# Reading a nanobody interface with a Thermoprotei plasmid stabilization protein

The starting design is a 122-residue nanobody that sets its CDR3 along a strand of the target, a plasmid stabilization protein from Thermoprotei, and rests its CDR2 against the neighbouring helices.

Target: MGCEIKLGRSAGKFLRKTSKDLAKRIHERLRGLSENPICEEKLKGRLKELCKTRVGSYRIAYQLKPCTIIVIDIGHRERFYEKLRHLLK

Starting design: EVQLVESGGGVVQPGGSLRLSCAASGFTFSDHSMYWYRQAAGIERELIASIANVGFISYVDSVKGRFTISRDNSENTMYLQMNSLRAEDTGLYYCAAAKNFLFPSPRTKLYWGQGTLVTVSS

The predicted pose of the binder on its target:
Amino acid sequence: MGCEIKLGRSAGKFLRKTSKDLAKRIHERLRGLSENPICEEKLKGRLKELCKTRVGSYRIAYQLKPCTIIVIDIGHRERFYEKLRHLLK
Amino acid sequence: EVQLVESGGGVVQPGGSLRLSCAASGFTFSDHSMYWYRQAAGIERELIASIANVGFISYVDSVKGRFTISRDNSENTMYLQMNSLRAEDTGLYYCAAAKNFLFPSPRTKLYWGQGTLVTVSS
Repeated sequence: MGCEIKLGRSAGKFLRKTSKDLAKRIHERLRGLSENPICEEKLKGRLKELCKTRVGSYRIAYQLKPCTIIVIDIGHRERFYEKLRHLLK
Repeated sequence: EVQLVESGGGVVQPGGSLRLSCAASGFTFSDHSMYWYRQAAGIERELIASIANVGFISYVDSVKGRFTISRDNSENTMYLQMNSLRAEDTGLYYCAAAKNFLFPSPRTKLYWGQGTLVTVSS
């Protein structure tokens, strides 16, 4: 039994729009994170309270709390930081 | 007020089929992941099937290939098609819901229905 994963609005929108293959890979990555809830890579600067993991050329930004993972956003590496800073204002 | 109302339970022979429904009200259905839990006598409720608001579907191994979960967001209803029923499928079947969760945990606060009884007997 893993830790809960909650989806933010932006992350949910991405998953509804993306291809079946990418969505499946992201789902499997998030299942793995649910079973081993660690901050794989901390973001830098003003985003230092967030964590990142990767699926191919895509990045998943998440917040790690006791046995709860909140997925903030999912996006392509080229626009990941720009999109995330805009989302968080 | 949130309500989840299960229906479709009954008595069926081994190998038979049943279709359960869960009618939801009091919340925005499309924002919620929906779950079926099963409880046999003397055992904790177990998650057996899930359908996330983003479309992901999962099953426990014991029902995979025999049960099919689906949802109709326009009717605020989730379904469970149960085929090839076995005696060990006997129990109370509960509908559950959570807003914006991909995976629940034992600590996740869920909305619950009252359950519908499925009895598989020869």

Numbering is sequential along each chain, without an antibody scheme. The binder's Asn100, Leu102 and Phe103 hydrogen-bond, backbone to backbone, with target Leu7 and Ile5, while the Leu102 and Phe103 side chains reach across to a helix. Binder Phe101, Ser105, Arg107 and Thr108 gather around target Glu4, and Val54 and Phe56 supply the CDR2 contacts.

All structures and effects on binding here are computed predictions, not measurements. Each candidate is built on, and compared with, the working design, meaning the best so far.

## T108I

The computed binding call for T108I is a large loss. Binder Thr108 hydrogen-bonds to target Glu4, and with isoleucine the nanobody cannot be placed reliably. Isoleucine keeps the branching but lacks the hydroxyl, which suggests that this polar contact matters.

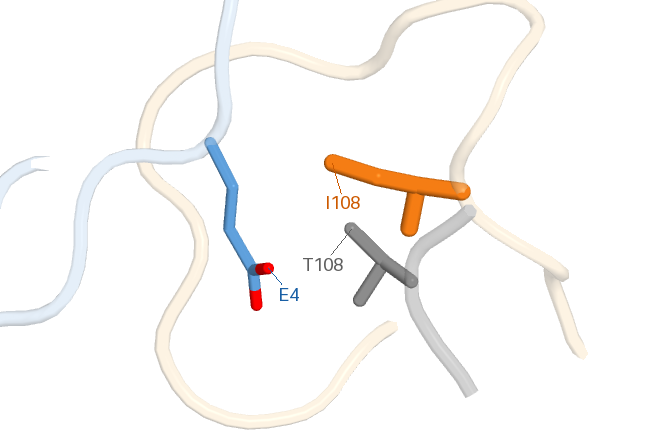
T108I beside target Glu4, with the old side chain gray, the new one orange and target residues blue. Here and below, any dashes link polar atoms that lie close in one sampled model; some don't hold up in repeat predictions, and the text doesn't count them.

## F56P

With F56P, the binder is predicted to hold the target less firmly. The CDR2 ring lies against helical target residues Ala23 and His27, whereas the proline candidate has no dependable placement. Proline removes a broad surface and constrains the backbone; either could be responsible.

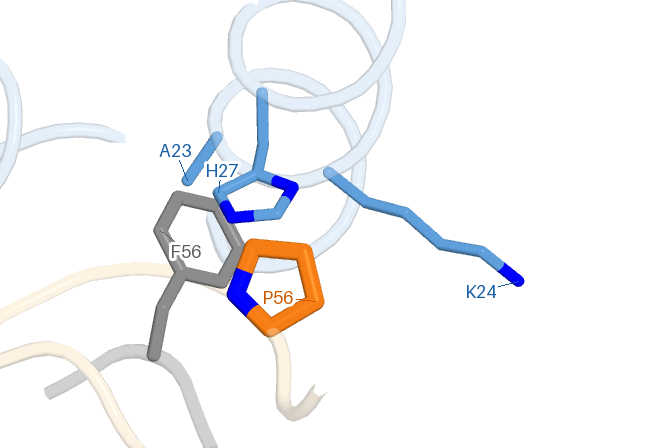
F56P with target Ala23, Lys24 and His27.

## R107H

Compared with the working design, R107H produces roughly equivalent predicted binding and is not kept. Arginine forms a salt bridge with target Glu4 and a hydrogen bond to Thr68, while histidine makes no lasting contact. Those attractive-looking interactions apparently bring little net benefit.

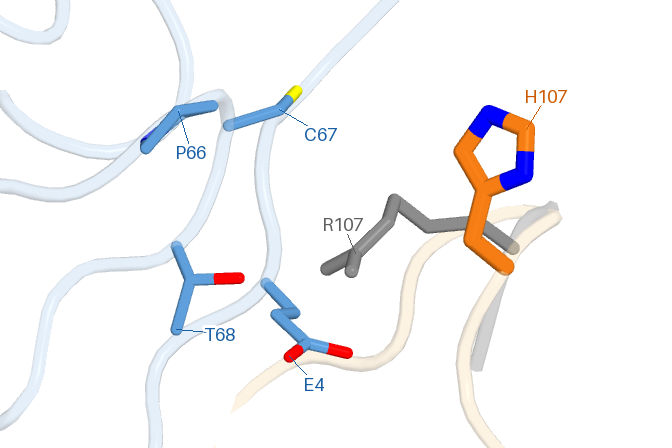
R107H with target Glu4, Pro66 and Thr68.

## N100M

With N100M, the modelled complex seems about as tightly bound, and asparagine stays. Both residues hydrogen-bond to target Leu7 through the main chain, so methionine can preserve the interaction despite its different chemistry.

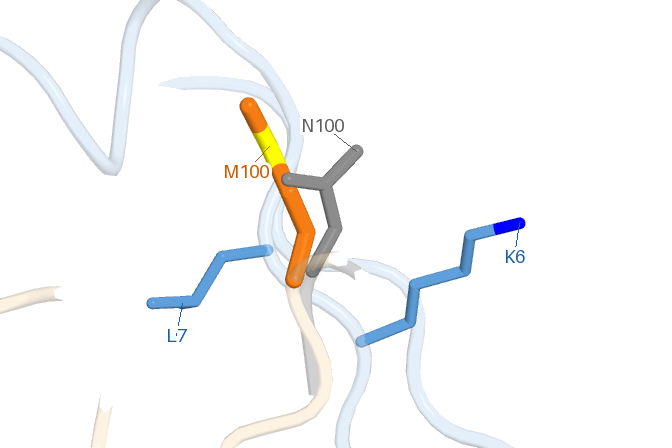
N100M beside target Lys6 and Leu7.

## S105Y

S105Y is predicted to impair binding severely. The binder's small Ser105 nestles against target Glu4; with tyrosine, no convincing arrangement of the complex emerges. A bulky ring may simply not fit this close to the strand.

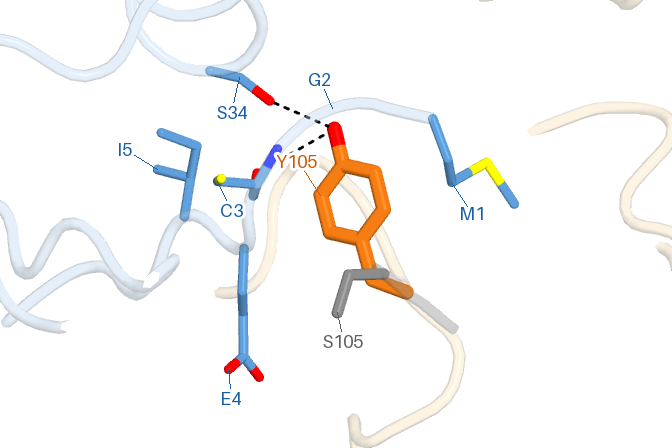
S105Y with target Met1 through Ile5, and Ser34.

## N100L

Predicted binding goes down with N100L. Asparagine's backbone pairs with target Leu7, but the leucine candidate's position is uncertain. Since methionine is tolerated, lost polarity alone is a poor explanation; leucine's branched shape may suit the loop less well.

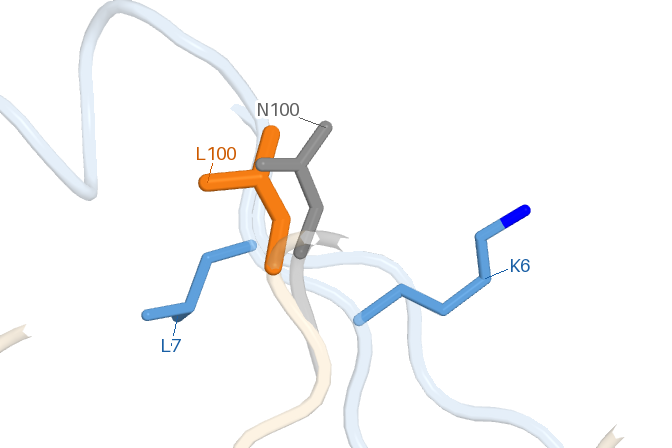
N100L beside target Lys6 and Leu7.

## N100F/R107F

The computed call for N100F/R107F is a loss. Aromatic rings replace the polar residues that meet target Leu7, Glu4 and Thr68, and the binder no longer docks convincingly. Neither substitution is tested alone, so the blame cannot be divided.

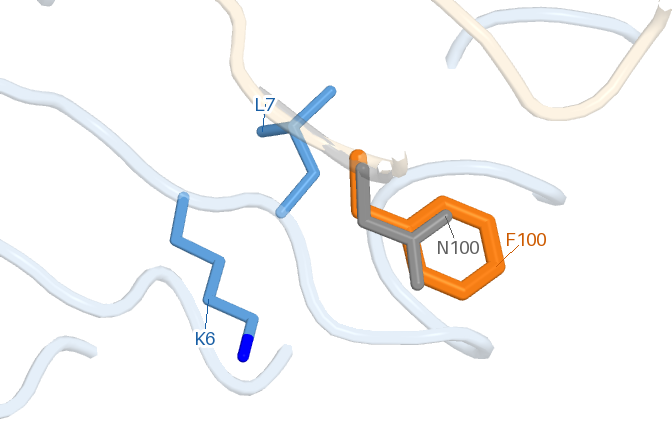
The N100F substitution with target Lys6 and Leu7.

## F103E

With F103E, the binder is expected to grip less firmly. Its Phe103 sits among target Ile5, His27, Leu30 and Arg31, and the glutamate candidate finds no reliable seat. Burying a charge between strand and helix is probably costly, even with Arg31 nearby.

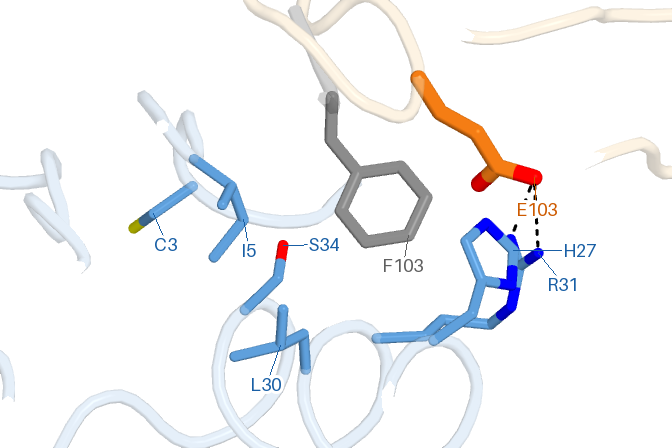
F103E with target Ile5, His27, Leu30 and Arg31.

## F56W/S105P

F56W/S105P produces looser predicted binding than the working design. The original residues touch target Ala23 and His27, and Glu4, respectively; the new placement is too uncertain to read. The larger ring, a stiffened CDR3 or both could be at fault.

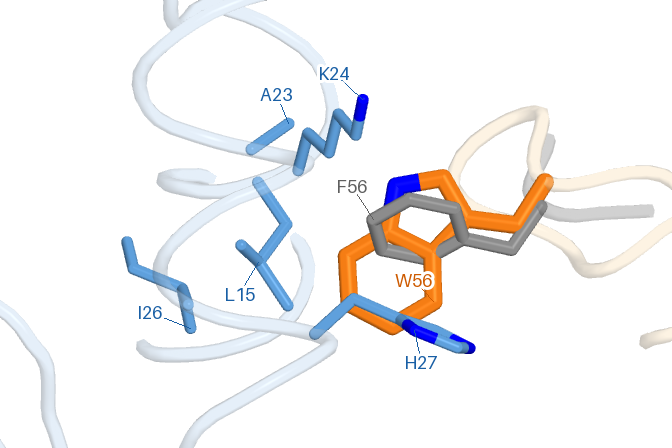
The F56W substitution with target Leu15, Ala23 and His27.

## F101W

With F101W, the modelled complex seems more loosely bound. Binder Phe101 lies across target Glu4 and Lys6, whose side chains offer aliphatic stems to a ring. Tryptophan leaves the binding mode unresolved, perhaps because the larger indole fits that surface poorly.

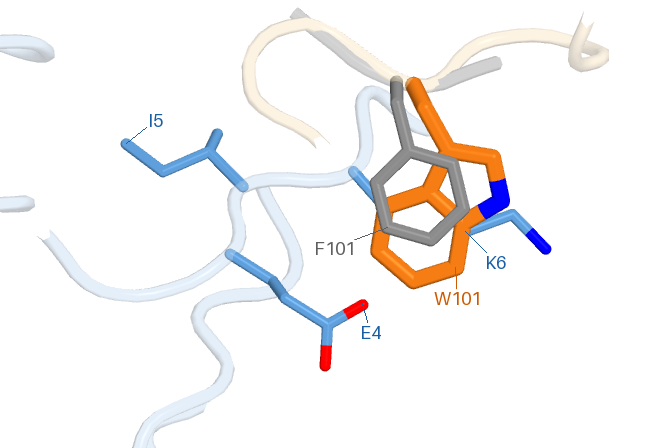
F101W with target Glu4, Ile5 and Lys6.

## S30Y/L102I

S30Y/L102I is predicted to improve binding, and this candidate becomes the working design. In CDR1, Ser30 has no stable target contact, whereas Tyr30 leans on target Arg16 and makes a backbone hydrogen bond with it. Binder Ile102 retains the main-chain bond to target Ile5 and contact with Ile5 and Leu7, but gives up His27 and Leu30. The CDR1 foothold is a plausible source of the gain, though neither substitution is isolated.

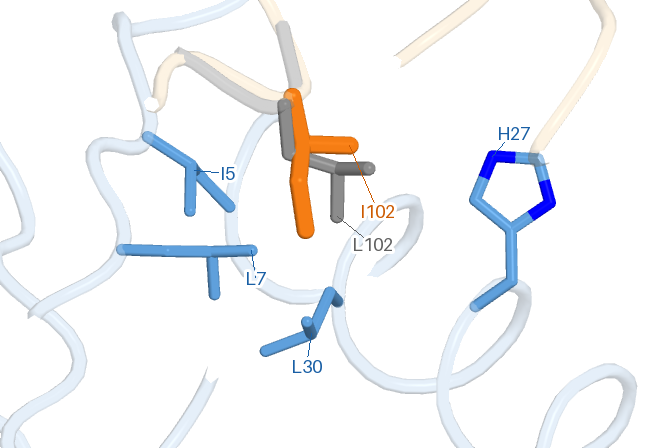
The L102I substitution with target Ile5, Leu7, His27 and Leu30.

## F56V/P106K

Computed binding falls with F56V/P106K. Binder Phe56 now spans target Leu15, Ala23 and His27, while valine reaches only His27. Position 106 has no persistent contact before or after. Reduced helix coverage could explain the loss, but removing proline may also loosen CDR3.

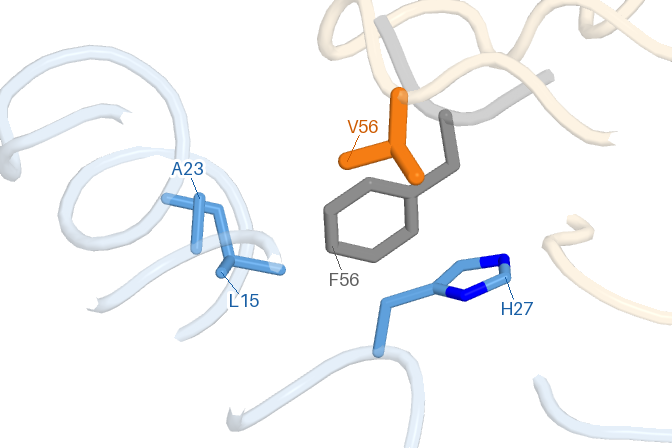
The F56V substitution with target Leu15, Ala23 and His27.

## F103L

For F103L, the predicted call is a loss. Leucine preserves the backbone bond to target Ile5 and still touches Ile5 and Arg31, but lets go of His27, Leu30 and Ser34. Hydrophobicity alone seems insufficient without the ring's reach.

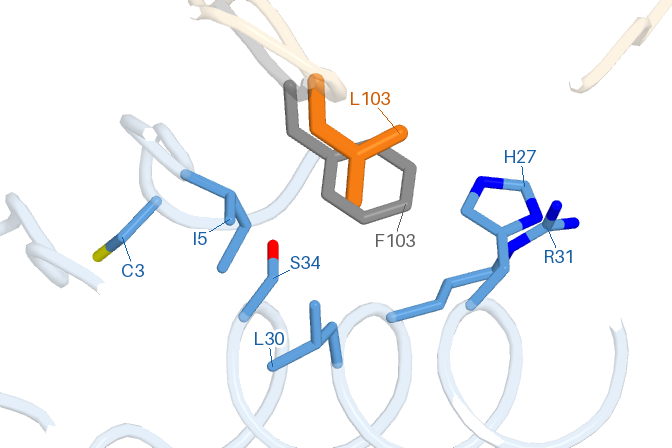
F103L with target Ile5, His27, Leu30, Arg31 and Ser34.

## F56N/I57N

With F56N/I57N, the binder's predicted hold is far weaker. Its Phe56 covers target Leu15, Ala23 and His27, and Ile57 only grazes His27; with asparagines, the docking is indeterminate. Polar amides probably suit this patch poorly, although their separate effects are unknown.

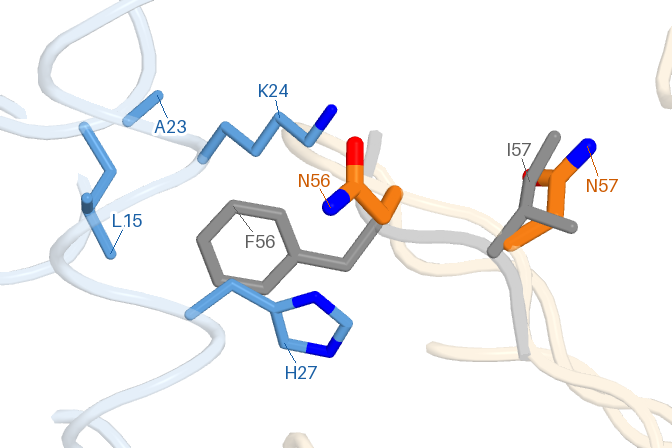
F56N/I57N laid onto the earlier design's pose, with target Leu15, Ala23 and His27.

## R107K

R107K produces tighter predicted binding and is carried forward. In the current working design, arginine only hydrogen-bonds to the backbone of target Pro66. Lysine keeps that bond, adds another to Thr68 and lies against Glu4. Since the charge is unchanged, the slimmer side chain probably just fits better.

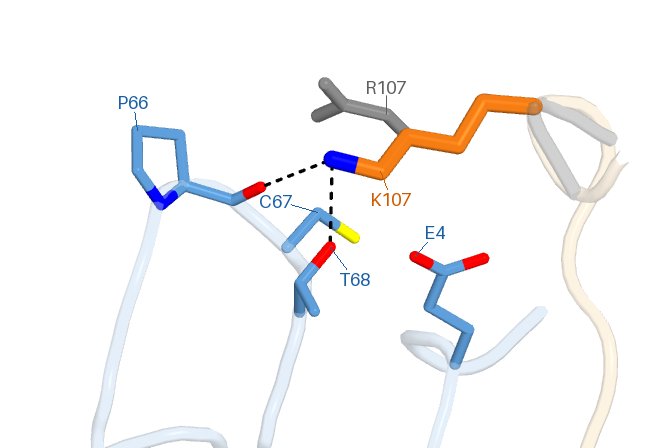
R107K with target Glu4, Pro66 and Thr68.

## V54I

With V54I, the modelled complex seems much more loosely bound. Valine fits against target Leu7, Gly12 and Leu15, and isoleucine loses Gly12. Hydrogen bonds from binder Tyr30 to target Arg16 and from binder Ser58 to target Arg31 also disappear. Glycine allows a close approach to the helix, so even one extra carbon may lever the binder away.

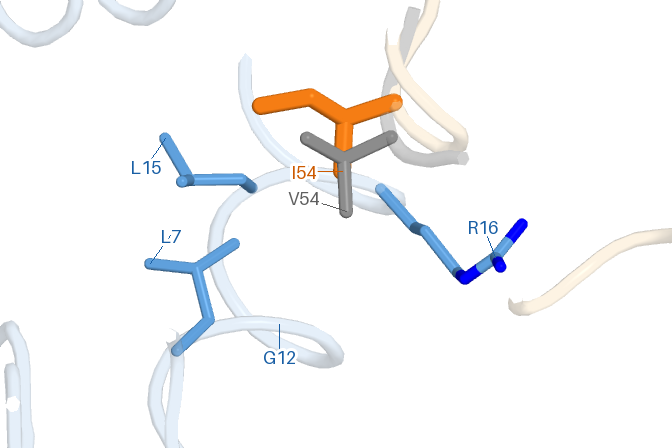
V54I with target Leu7, Gly12, Leu15 and Arg16.

## F103V

F103V is expected to impair binding greatly. Valine keeps the backbone bond and side-chain contact with target Ile5 but misses His27, Leu30 and Arg31. Binder Tyr30 and Ser58 also lose their hydrogen bonds to target Arg16 and Arg31, suggesting that the ring helps seat the whole nanobody.

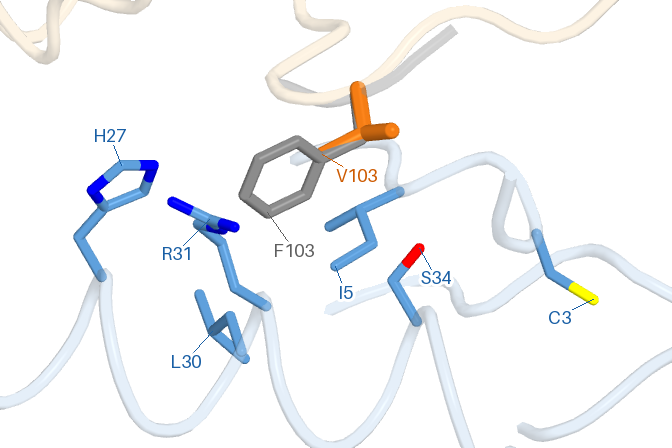
F103V with target Ile5, His27, Leu30 and Arg31.

## S105N

Predicted binding drops with S105N. Serine touches target Cys3 and Glu4, while asparagine retains only Glu4. Together with the tyrosine result, this points to a cramped spot where even a modestly larger residue sits awkwardly.

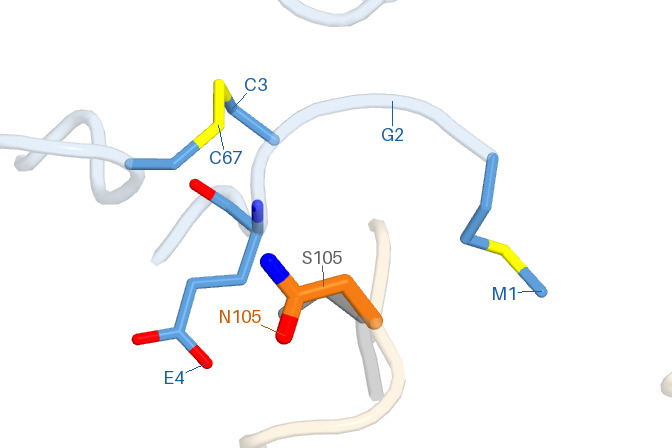
S105N with target Met1 through Glu4, and Cys67.

## N53F

The computed call for N53F is a large gain, and the substitution is kept. Phenylalanine preserves this CDR2 position's backbone hydrogen bond to target Arg16 and adds contact with Leu7; binder Asn100 also comes to rest against target Lys6. The ring likely extends the hydrophobic cluster around Leu7.

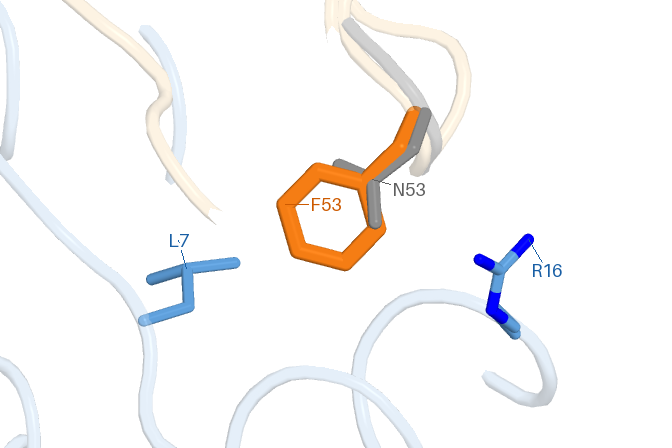
N53F with target Leu7 and Arg16.

## The design with S30Y/N53F/L102I/R107K

The best design overall carries S30Y/N53F/L102I/R107K. It is predicted to bind far better than the starting design, and its interface is modelled with confidence.

Final design: EVQLVESGGGVVQPGGSLRLSCAASGFTFYDHSMYWYRQAAGIERELIASIAFVGFISYVDSVKGRFTISRDNSENTMYLQMNSLRAEDTGLYYCAAAKNFIFPSPKTKLYWGQGTLVTVSS

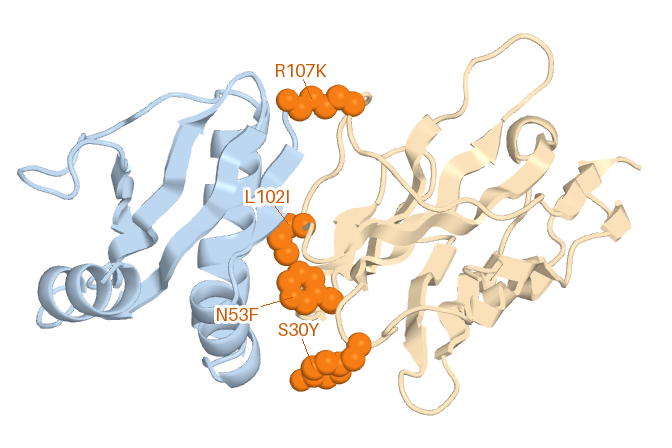
The final complex, with the target pale blue, the binder pale orange and side chains that differ from the start as orange spheres.

## What this target wants from a binder

The predictions favor a CDR3 backbone paired with target Ile5 and Leu7, flanked by well-fitted hydrophobic side chains. Binder position 103 prefers phenylalanine, which bridges strand and helix, over leucine, valine or glutamate. Binder Phe53, Val54 and Ile102 surround target Leu7, while Phe56 covers target Leu15, Ala23 and His27. Every candidate that replaces Phe56 fares worse, though most carry another substitution.

Around target Glu4, the models favor phenylalanine at binder position 101, a small serine at 105, lysine at 107 and threonine's hydroxyl at 108. On the helices, binder Tyr30 engages target Arg16, although its benefit is seen only together with Ile102, and binder Ser58 hydrogen-bonds to target His27 and Arg31. Binder position 100 accepts asparagine or methionine more readily than leucine.

The predictions argue against shrinking the ring at 103, removing the hydroxyl at 108, or adding bulk at 54, 101 and 105. Extra bulk is favored where it reaches hydrophobic surface while preserving the existing backbone bond, as at position 53.